Client: The target is an XRE-family HTH domain from an Oceanospirillaceae DNA-binding transcriptional regulator: MGMSISVSEKIRAIRDSEGMGRKAFADKLGISQRTLESIENKGTDPSSSILKAICKGYPAYTFWLTLDTVNPEIGQISPELKETASEYGKTGTDTE

The starting binder is: DKEILEMFKQMIKAANEGKGDEYLKLRKEAEKVLAELKKEAKDDEDDEDVELYKFIFNQVFSSSYKKMIAKKAKRAAAAQ

Predicted starting complex, target first:
Amino acid sequence: MGMSISVSEKIRAIRDSEGMGRKAFADKLGISQRTLESIENKGTDPSSSILKAICKGYPAYTFWLTLDTVNPEIGQISPELKETASEYGKTGTDTE
Amino acid sequence: DKEILEMFKQMIKAANEGKGDEYLKLRKEAEKVLAELKKEAKDDEDDEDVELYKFIFNQVFSSSYKKMIAKKAKRAAAAQ
Repeated sequence: MGMSISVSEKIRAIRDSEGMGRKAFADKLGISQRTLESIENKGTDPSSSILKAICKGYPAYTFWLTLDTVNPEIGQISPELKETASEYGKTGTDTE
Repeated sequence: DKEILEMFKQMIKAANEGKGDEYLKLRKEAEKVLAELKKEAKDDEDDEDVELYKFIFNQVFSSSYKKMIAKKAKRAAAAQ
């Protein structure tokens, strides 16, 4: 239970969960592809500007990425939770 | 720096536990810390940190608190 993955690993997991290549992900967020490669491949700590850009582009991961917690009732998820919800056929925490 | 993130975690925990008074106290304390960080900011990196924390704070406040308070009120009514 004490295992928490690094911020760099979380960024890669978000990108993979959204099905995006690095160039598309970087372009969407307005960040440098070179910077994203450094984060994912070398484990470079992302700046606060990079973290904010990711959270603005994918707000559902904000708590997981920055606070290491989830709250599905308000739409705050992790890639693992998204995978589990997809397995159930997109059930309805999004209902009303 | 890390102090503010711990305060956000405690706000979420208090909201999850239905402790509205504790949540509001933590919110006020977090607002004070954010204001102090903004006043103490000396360069672009400090400004970027403050902007990230403000973004997280807004997510913590508006999403978690409102939805959970509404849901807690609904459960209390159903339990009657």

Consultant: Every structure and binding outcome here is a prediction, with no affinity measurement behind it.

Client: What does L5→F/E48→R/L52→E do to the binder?

Consultant: Predicted binding is far weaker, with no reliable pose. Originally, L5 in helix 1 touches target L67, while in helix 3, E48 meets target S49 and L52 rests against target S48, L51 and K52. Putting a charge against that leucine may be costly. The starting design remains our template.

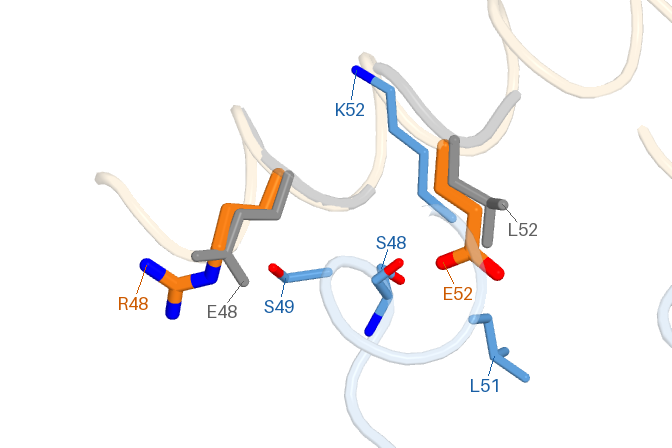
L52→E/E48→R overlaid on the earlier pose near target S48, S49, L51 and K52, with old side chains gray, new ones orange and target residues blue. Here and below, any dashes link polar atoms that lie close in one sampled model; only those that persist from model to model count as bonds in the text.

Client: And L52→V/S64→V, both in helix 3?

Consultant: This is predicted to diminish binding sharply. Binder V52 keeps only target S48, apparently too short to reach L51 and K52. V64 loses the serine's faint contact with target I74.

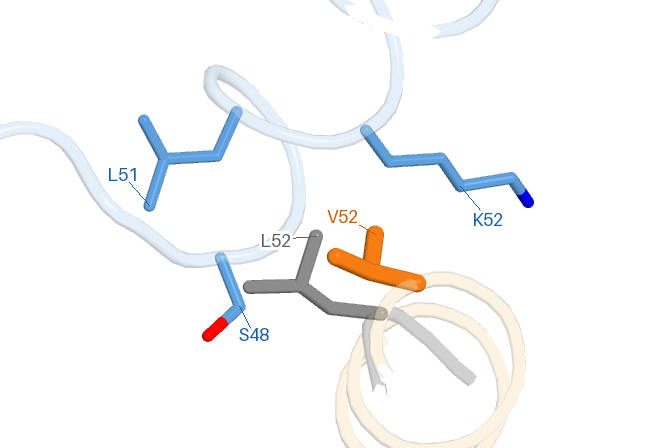
L52→V beside target S48, L51 and K52.

Client: What about I12→Y in helix 1, with S64→N?

Consultant: Modelled binding is much weaker. Like the isoleucine, Y12 lies against target F63, and it adds a hydrogen bond to target N71. Binder N64 still grazes target I74. These contacts don't explain the loss.

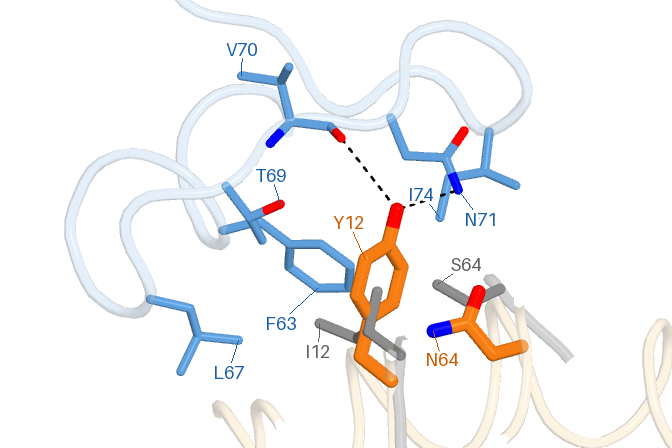
I12→Y/S64→N near target F63, N71 and I74.

Client: How does D49→S/F55→T in helix 3 fare?

Consultant: Predicted binding is essentially unchanged, so the template stays. Binder S49 preserves the hydrogen bond to target S48. F55 covered target C55, K56 and T62, whereas threonine reaches only K56. Binder Q59 gains a hydrogen bond to target Q76, and E51 loses its salt bridge to target K52. The aromatic ring seems dispensable.

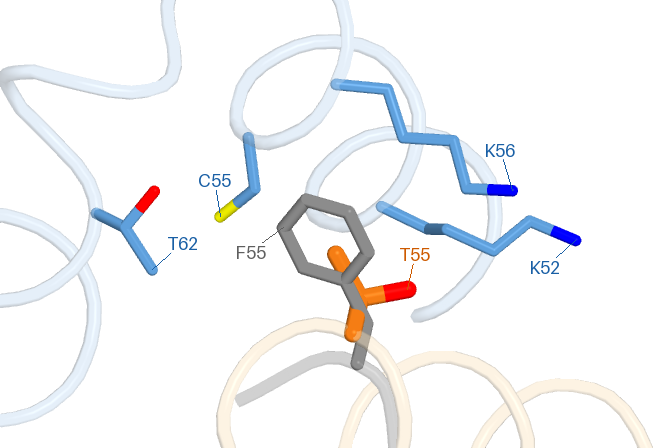
F55→T beside target C55, K56 and T62.

Client: Suppose we take L5→F/K9→Y/D49→E.

Consultant: Expect weaker binding. In helix 1, F5 still meets target L67, but Y9 trades the lysine's contact there for target T69. The longer E49 loses its hydrogen bond to target S48, and binder E48 replaces E51 in pairing with target K52. Either lost contact, at 9 or 49, could matter.

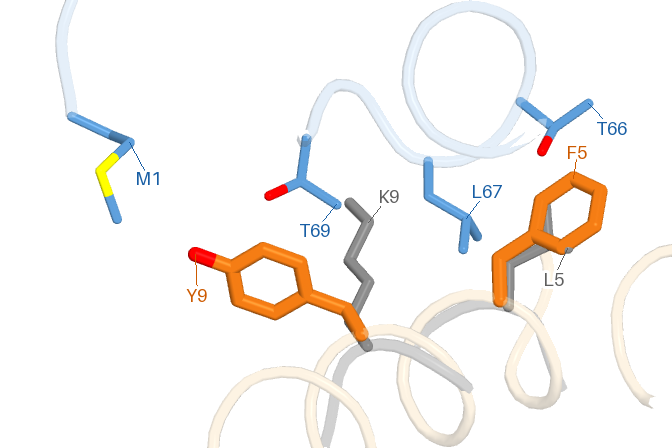
L5→F/K9→Y near target L67 and T69.

Client: What happens with I12→Y/E48→K/K67→Y?

Consultant: The variant is predicted to diminish binding. Binder Y12 adds target N71 and I74 to its F63 contact, and Y67, in helix 3, newly reaches both too. But K48 only skims the target, binder F8 leaves target L67, and binder N16 loses its hydrogen bond to N71. The bulkier residue 12 may unsettle helix 1.

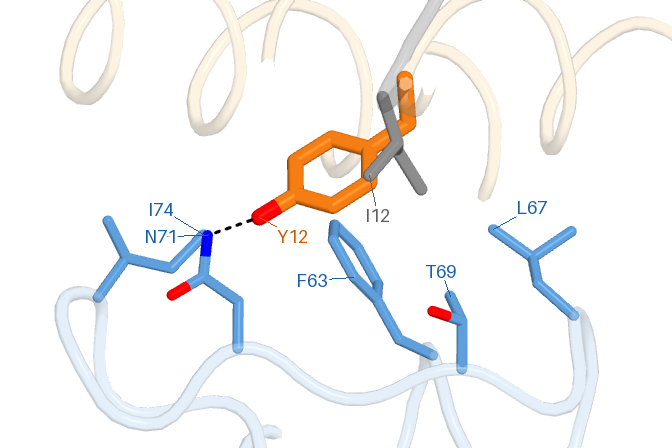
I12→Y among target F63, N71 and I74.

Client: And F8→W/E51→Y/F55→K?

Consultant: Predicted binding falls steeply, and no dependable pose emerges. The changes disturb three contacts: binder F8 with target L67, E51 with target K52, and F55 with target C55, K56 and T62. A lysine near the target's K52 and K56 might be repelled, but its effect isn't isolated.

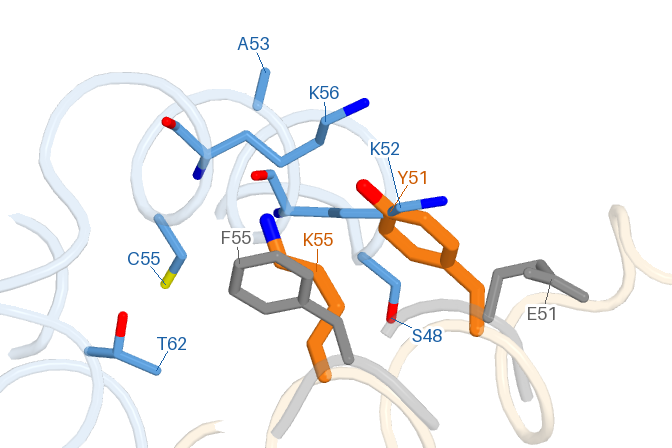
F55→K/E51→Y overlaid on the earlier pose near target K52, C55, K56 and T62.

Client: How about D49→H/E51→Q/S64→G, all in helix 3?

Consultant: Binding comes out weaker in the prediction. H49 still hydrogen-bonds to target S48, Q51 turns the salt bridge with target K52 into a hydrogen bond, and G64 loses touch with target I74. Lost charge attraction could contribute, as could glycine's tendency to loosen helices.

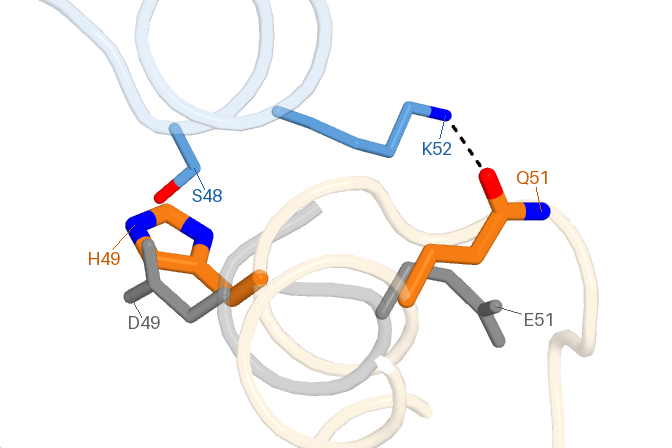
E51→Q/D49→H beside target S48 and K52.

Client: What comes of K9→A/F55→N/K67→E?

Consultant: Far weaker predicted binding, without a trustworthy pose. Alanine shortens the side chain that met target L67, and asparagine puts a polar amide by target C55, K56 and T62. Binder K67 had no stable contact, though glutamate there might repel target E73.

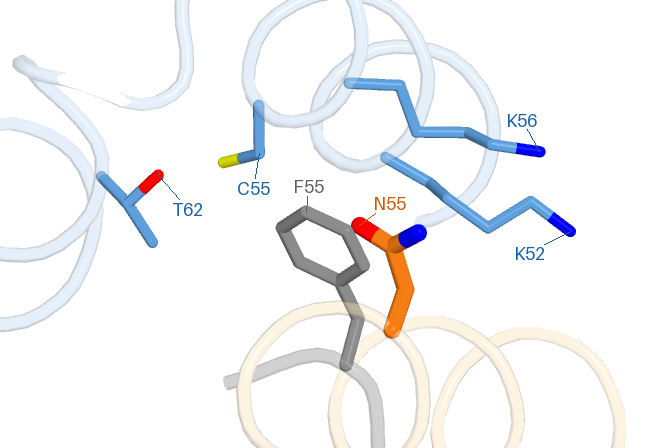
F55→N near target C55, K56 and T62.

Client: And K9→R/L52→I?

Consultant: Together they are predicted to diminish binding. Binder R9 keeps the contact with target L67 and adds a hydrogen bond to its backbone. I52 holds target L51 and K52 but loses S48, which suggests that leucine's shape matters as well as its hydrophobicity.

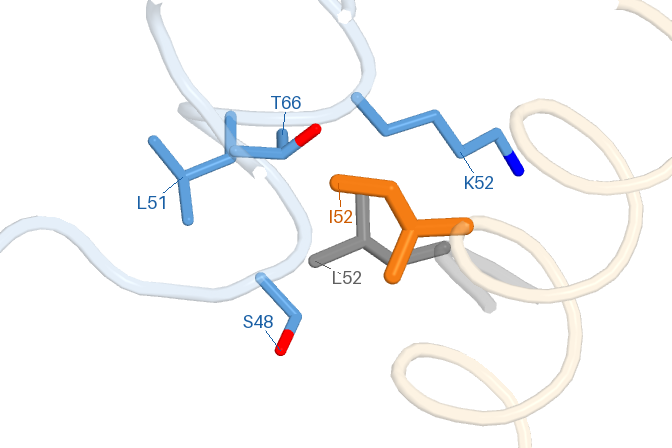
L52→I beside target S48, L51 and K52.

Client: What about K9→R/Y23→L/S63→L?

Consultant: This is predicted to boost binding, and it becomes the template. R9 again bonds to the backbone of target L67. In helix 3, binder S63 had no lasting contact, but leucine reaches target F63, I74 and Q76, plausibly covering a hydrophobic patch. Binder K67 gains a hydrogen bond to target N71 and a salt bridge to E73. Position 23, in helix 2, stays off the interface.

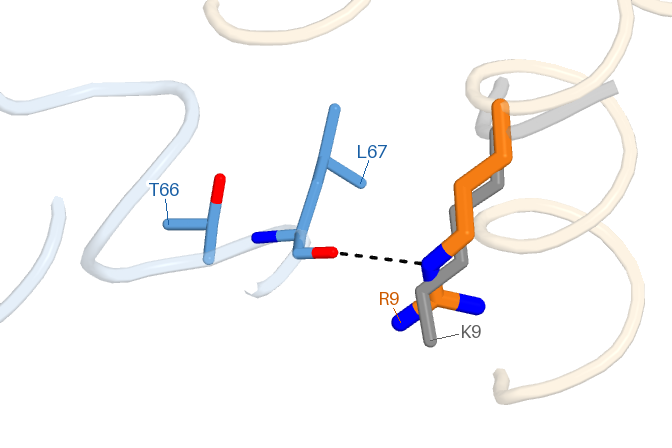
K9→R beside target T66 and L67.

Client: From there, what does R9→K/I12→F/E48→P do?

Consultant: Predicted binding is much weaker, and the pose is uncertain. Lysine replaces the arginine that bonded to target L67, phenylalanine may crowd target F63, and proline could distort helix 3 near target S49. Any of them could be responsible.

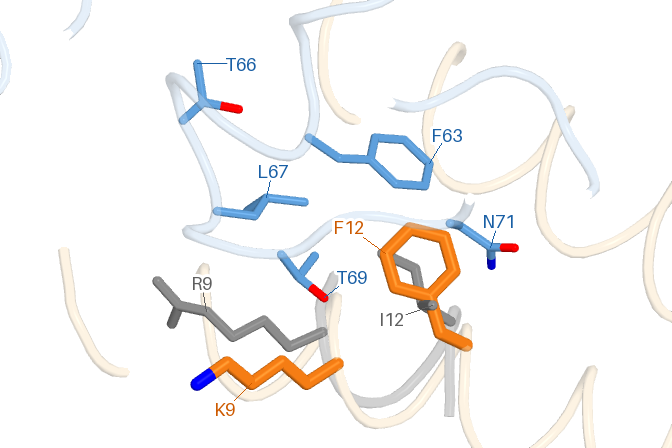
I12→F/R9→K overlaid on the earlier pose near target F63 and L67.

Client: And R9→G/K67→M?

Consultant: Modelled binding weakens. Glycine gives up all contact with target L67. Binder M67 retains target I74 but loses the bonds to N71 and E73, and binder N16 also lets go of N71. Neither change offers a replacement for what it removes.

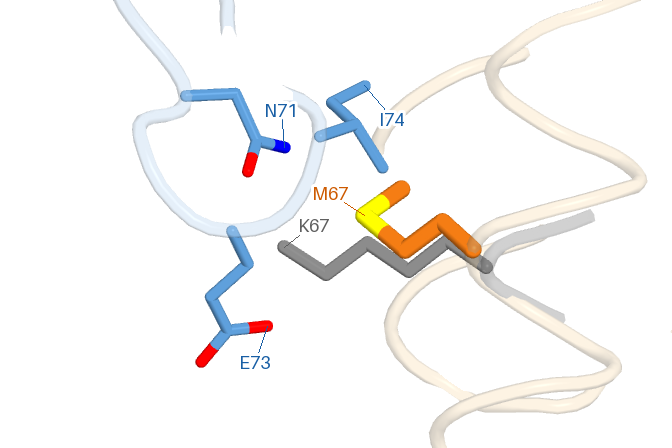
K67→M near target N71, E73 and I74.

Client: How does L24→F/A70→I fare?

Consultant: Predicted binding is stronger, making this the new template. In helix 3, I70 reaches target E73, where alanine had no firm contact. Binder K66 now meets target I74, and K74 forms a salt bridge with E73, so a longer grip on this loop may help. F24, in helix 2, stays off the target like the leucine, though it could act indirectly.

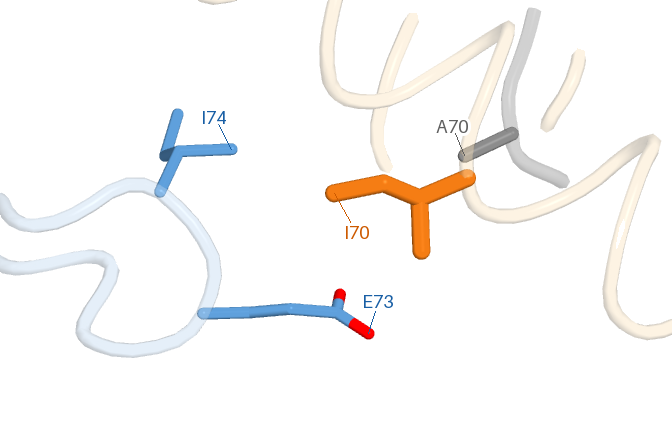
A70→I beside target E73 and I74.

Client: What about L5→Y/F55→L/L63→F?

Consultant: Predicted binding holds about level, so the template stands. Each residue keeps its partners on the target: Y5 has L67, L55 has K52, C55 and K56, and binder F63 has target F63, I74 and Q76. Extra bulk at 5 and 63 seems tolerated in this combination.

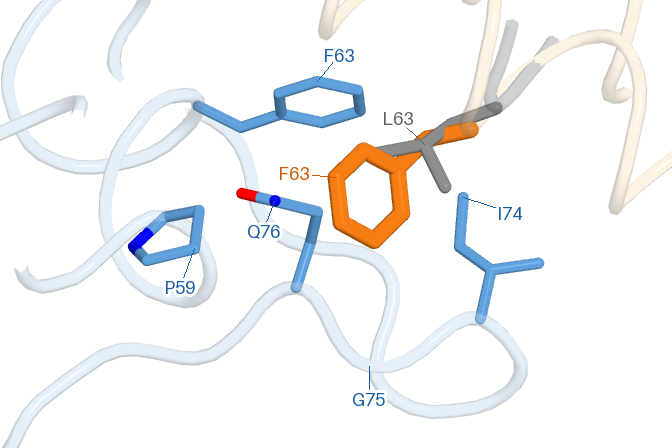
Binder L63→F against target F63, I74 and Q76.

Client: And F55→V/K67→L/M68→L, all in helix 3?

Consultant: These are predicted to boost binding, and the template takes all three. V55 keeps target K52 and K56 but releases C55. Binder Q59 now hydrogen-bonds to the C55 backbone and to target T62, which binder I56 also touches, perhaps because valine leaves more room. Binder L67 loses the lysine's polar bonds yet still lies along target N71, E73 and I74. Position 68 remains off the interface, and binder N16, E48 and I70 each lose a contact.

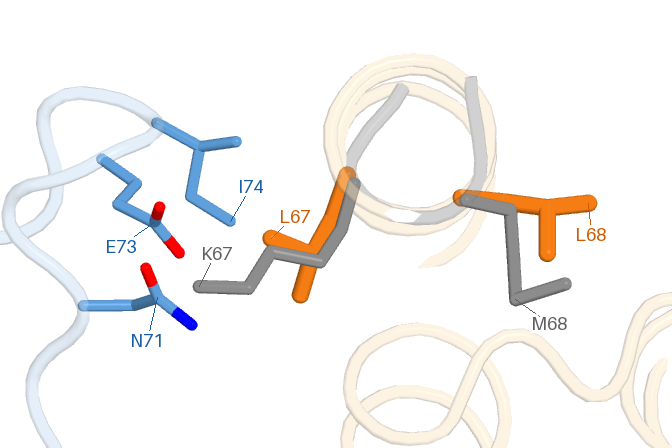
K67→L/M68→L near target N71, E73 and I74.

Client: What does L67→F/K71→L give?

Consultant: No appreciable shift in predicted binding, and the template is kept. Binder F67 covers the same three loop residues as leucine. L71, further along helix 3, drops a salt bridge to target E73, which suggests that this particular bridge is optional.

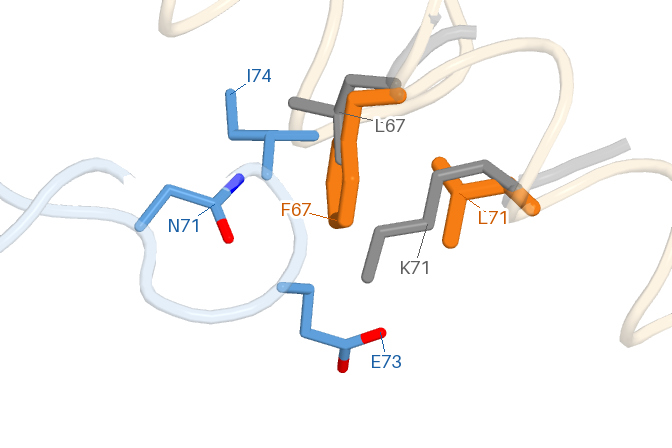
L67→F/K71→L beside target N71, E73 and I74.

Client: And E51→Y/L52→S/K66→W?

Consultant: Predicted binding drops heavily, leaving no credible pose. Binder E51 only brushed target K52, and K66 touched target I74. L52 spanned target S48, L51 and K52, so shrinking it to a polar serine is a likely cause, though the two new rings may contribute.

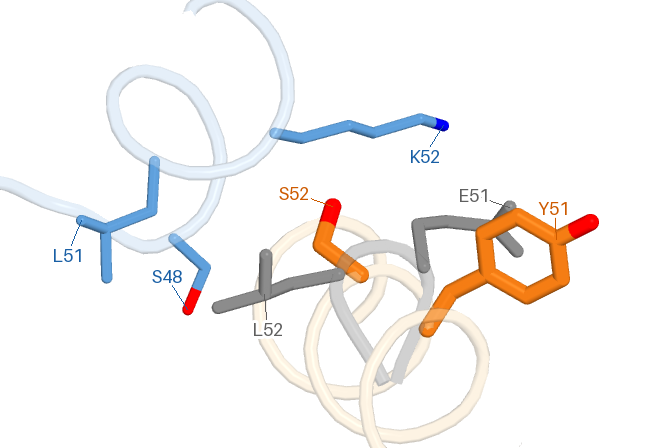
L52→S/E51→Y near target S48, L51 and K52.

Client: Which design is best overall?

Consultant: The one carrying K9→R/Y23→L/L24→F/F55→V/S63→L/K67→L/M68→L/A70→I. Its predicted binding is far stronger than the starting design's, with a confidently modelled interface: DKEILEMFRQMIKAANEGKGDELFKLRKEAEKVLAELKKEAKDDEDDEDVELYKVIFNQVFSLSYKLLIIKKAKRAAAAQ

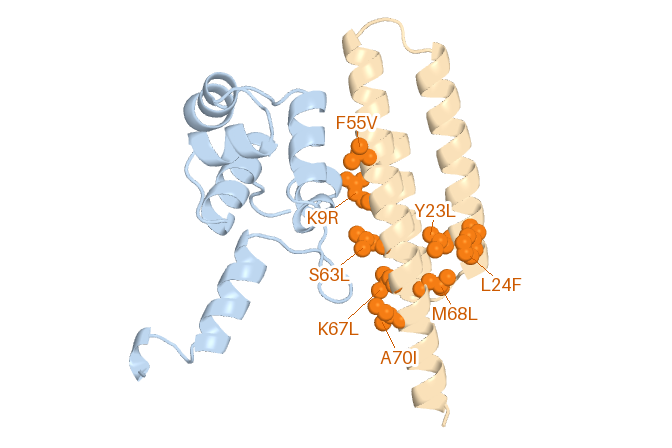
The final complex, with the target pale blue, the binder pale orange and changed side chains as orange spheres.

Client: So what does this target want from a binder?

Consultant: The predictions favor hydrophobic contact from two binder helices, edged with polar bonds. In helix 1, L5 and F8 cover target L67, R9 bonds to its backbone, and I12 meets target F63. In helix 3, they favor leucine at 52 against target L51, and I56 and V60 over target T62, T66 and F63. Binder 55 can be a modest hydrophobic residue, while leucine or phenylalanine at binder 63 and 67 suits the surface around target I74.

At the edges, binder D49 and Q59 supply hydrogen bonds, E48 pairs with target K52, and lysines at 71 and 74 face target E73.

The predictions argue against replacing binder L52, putting aromatics at 12, shrinking 9, or placing lysine or asparagine at 55. Every variant combines several changes, so these preferences for single positions remain inferences.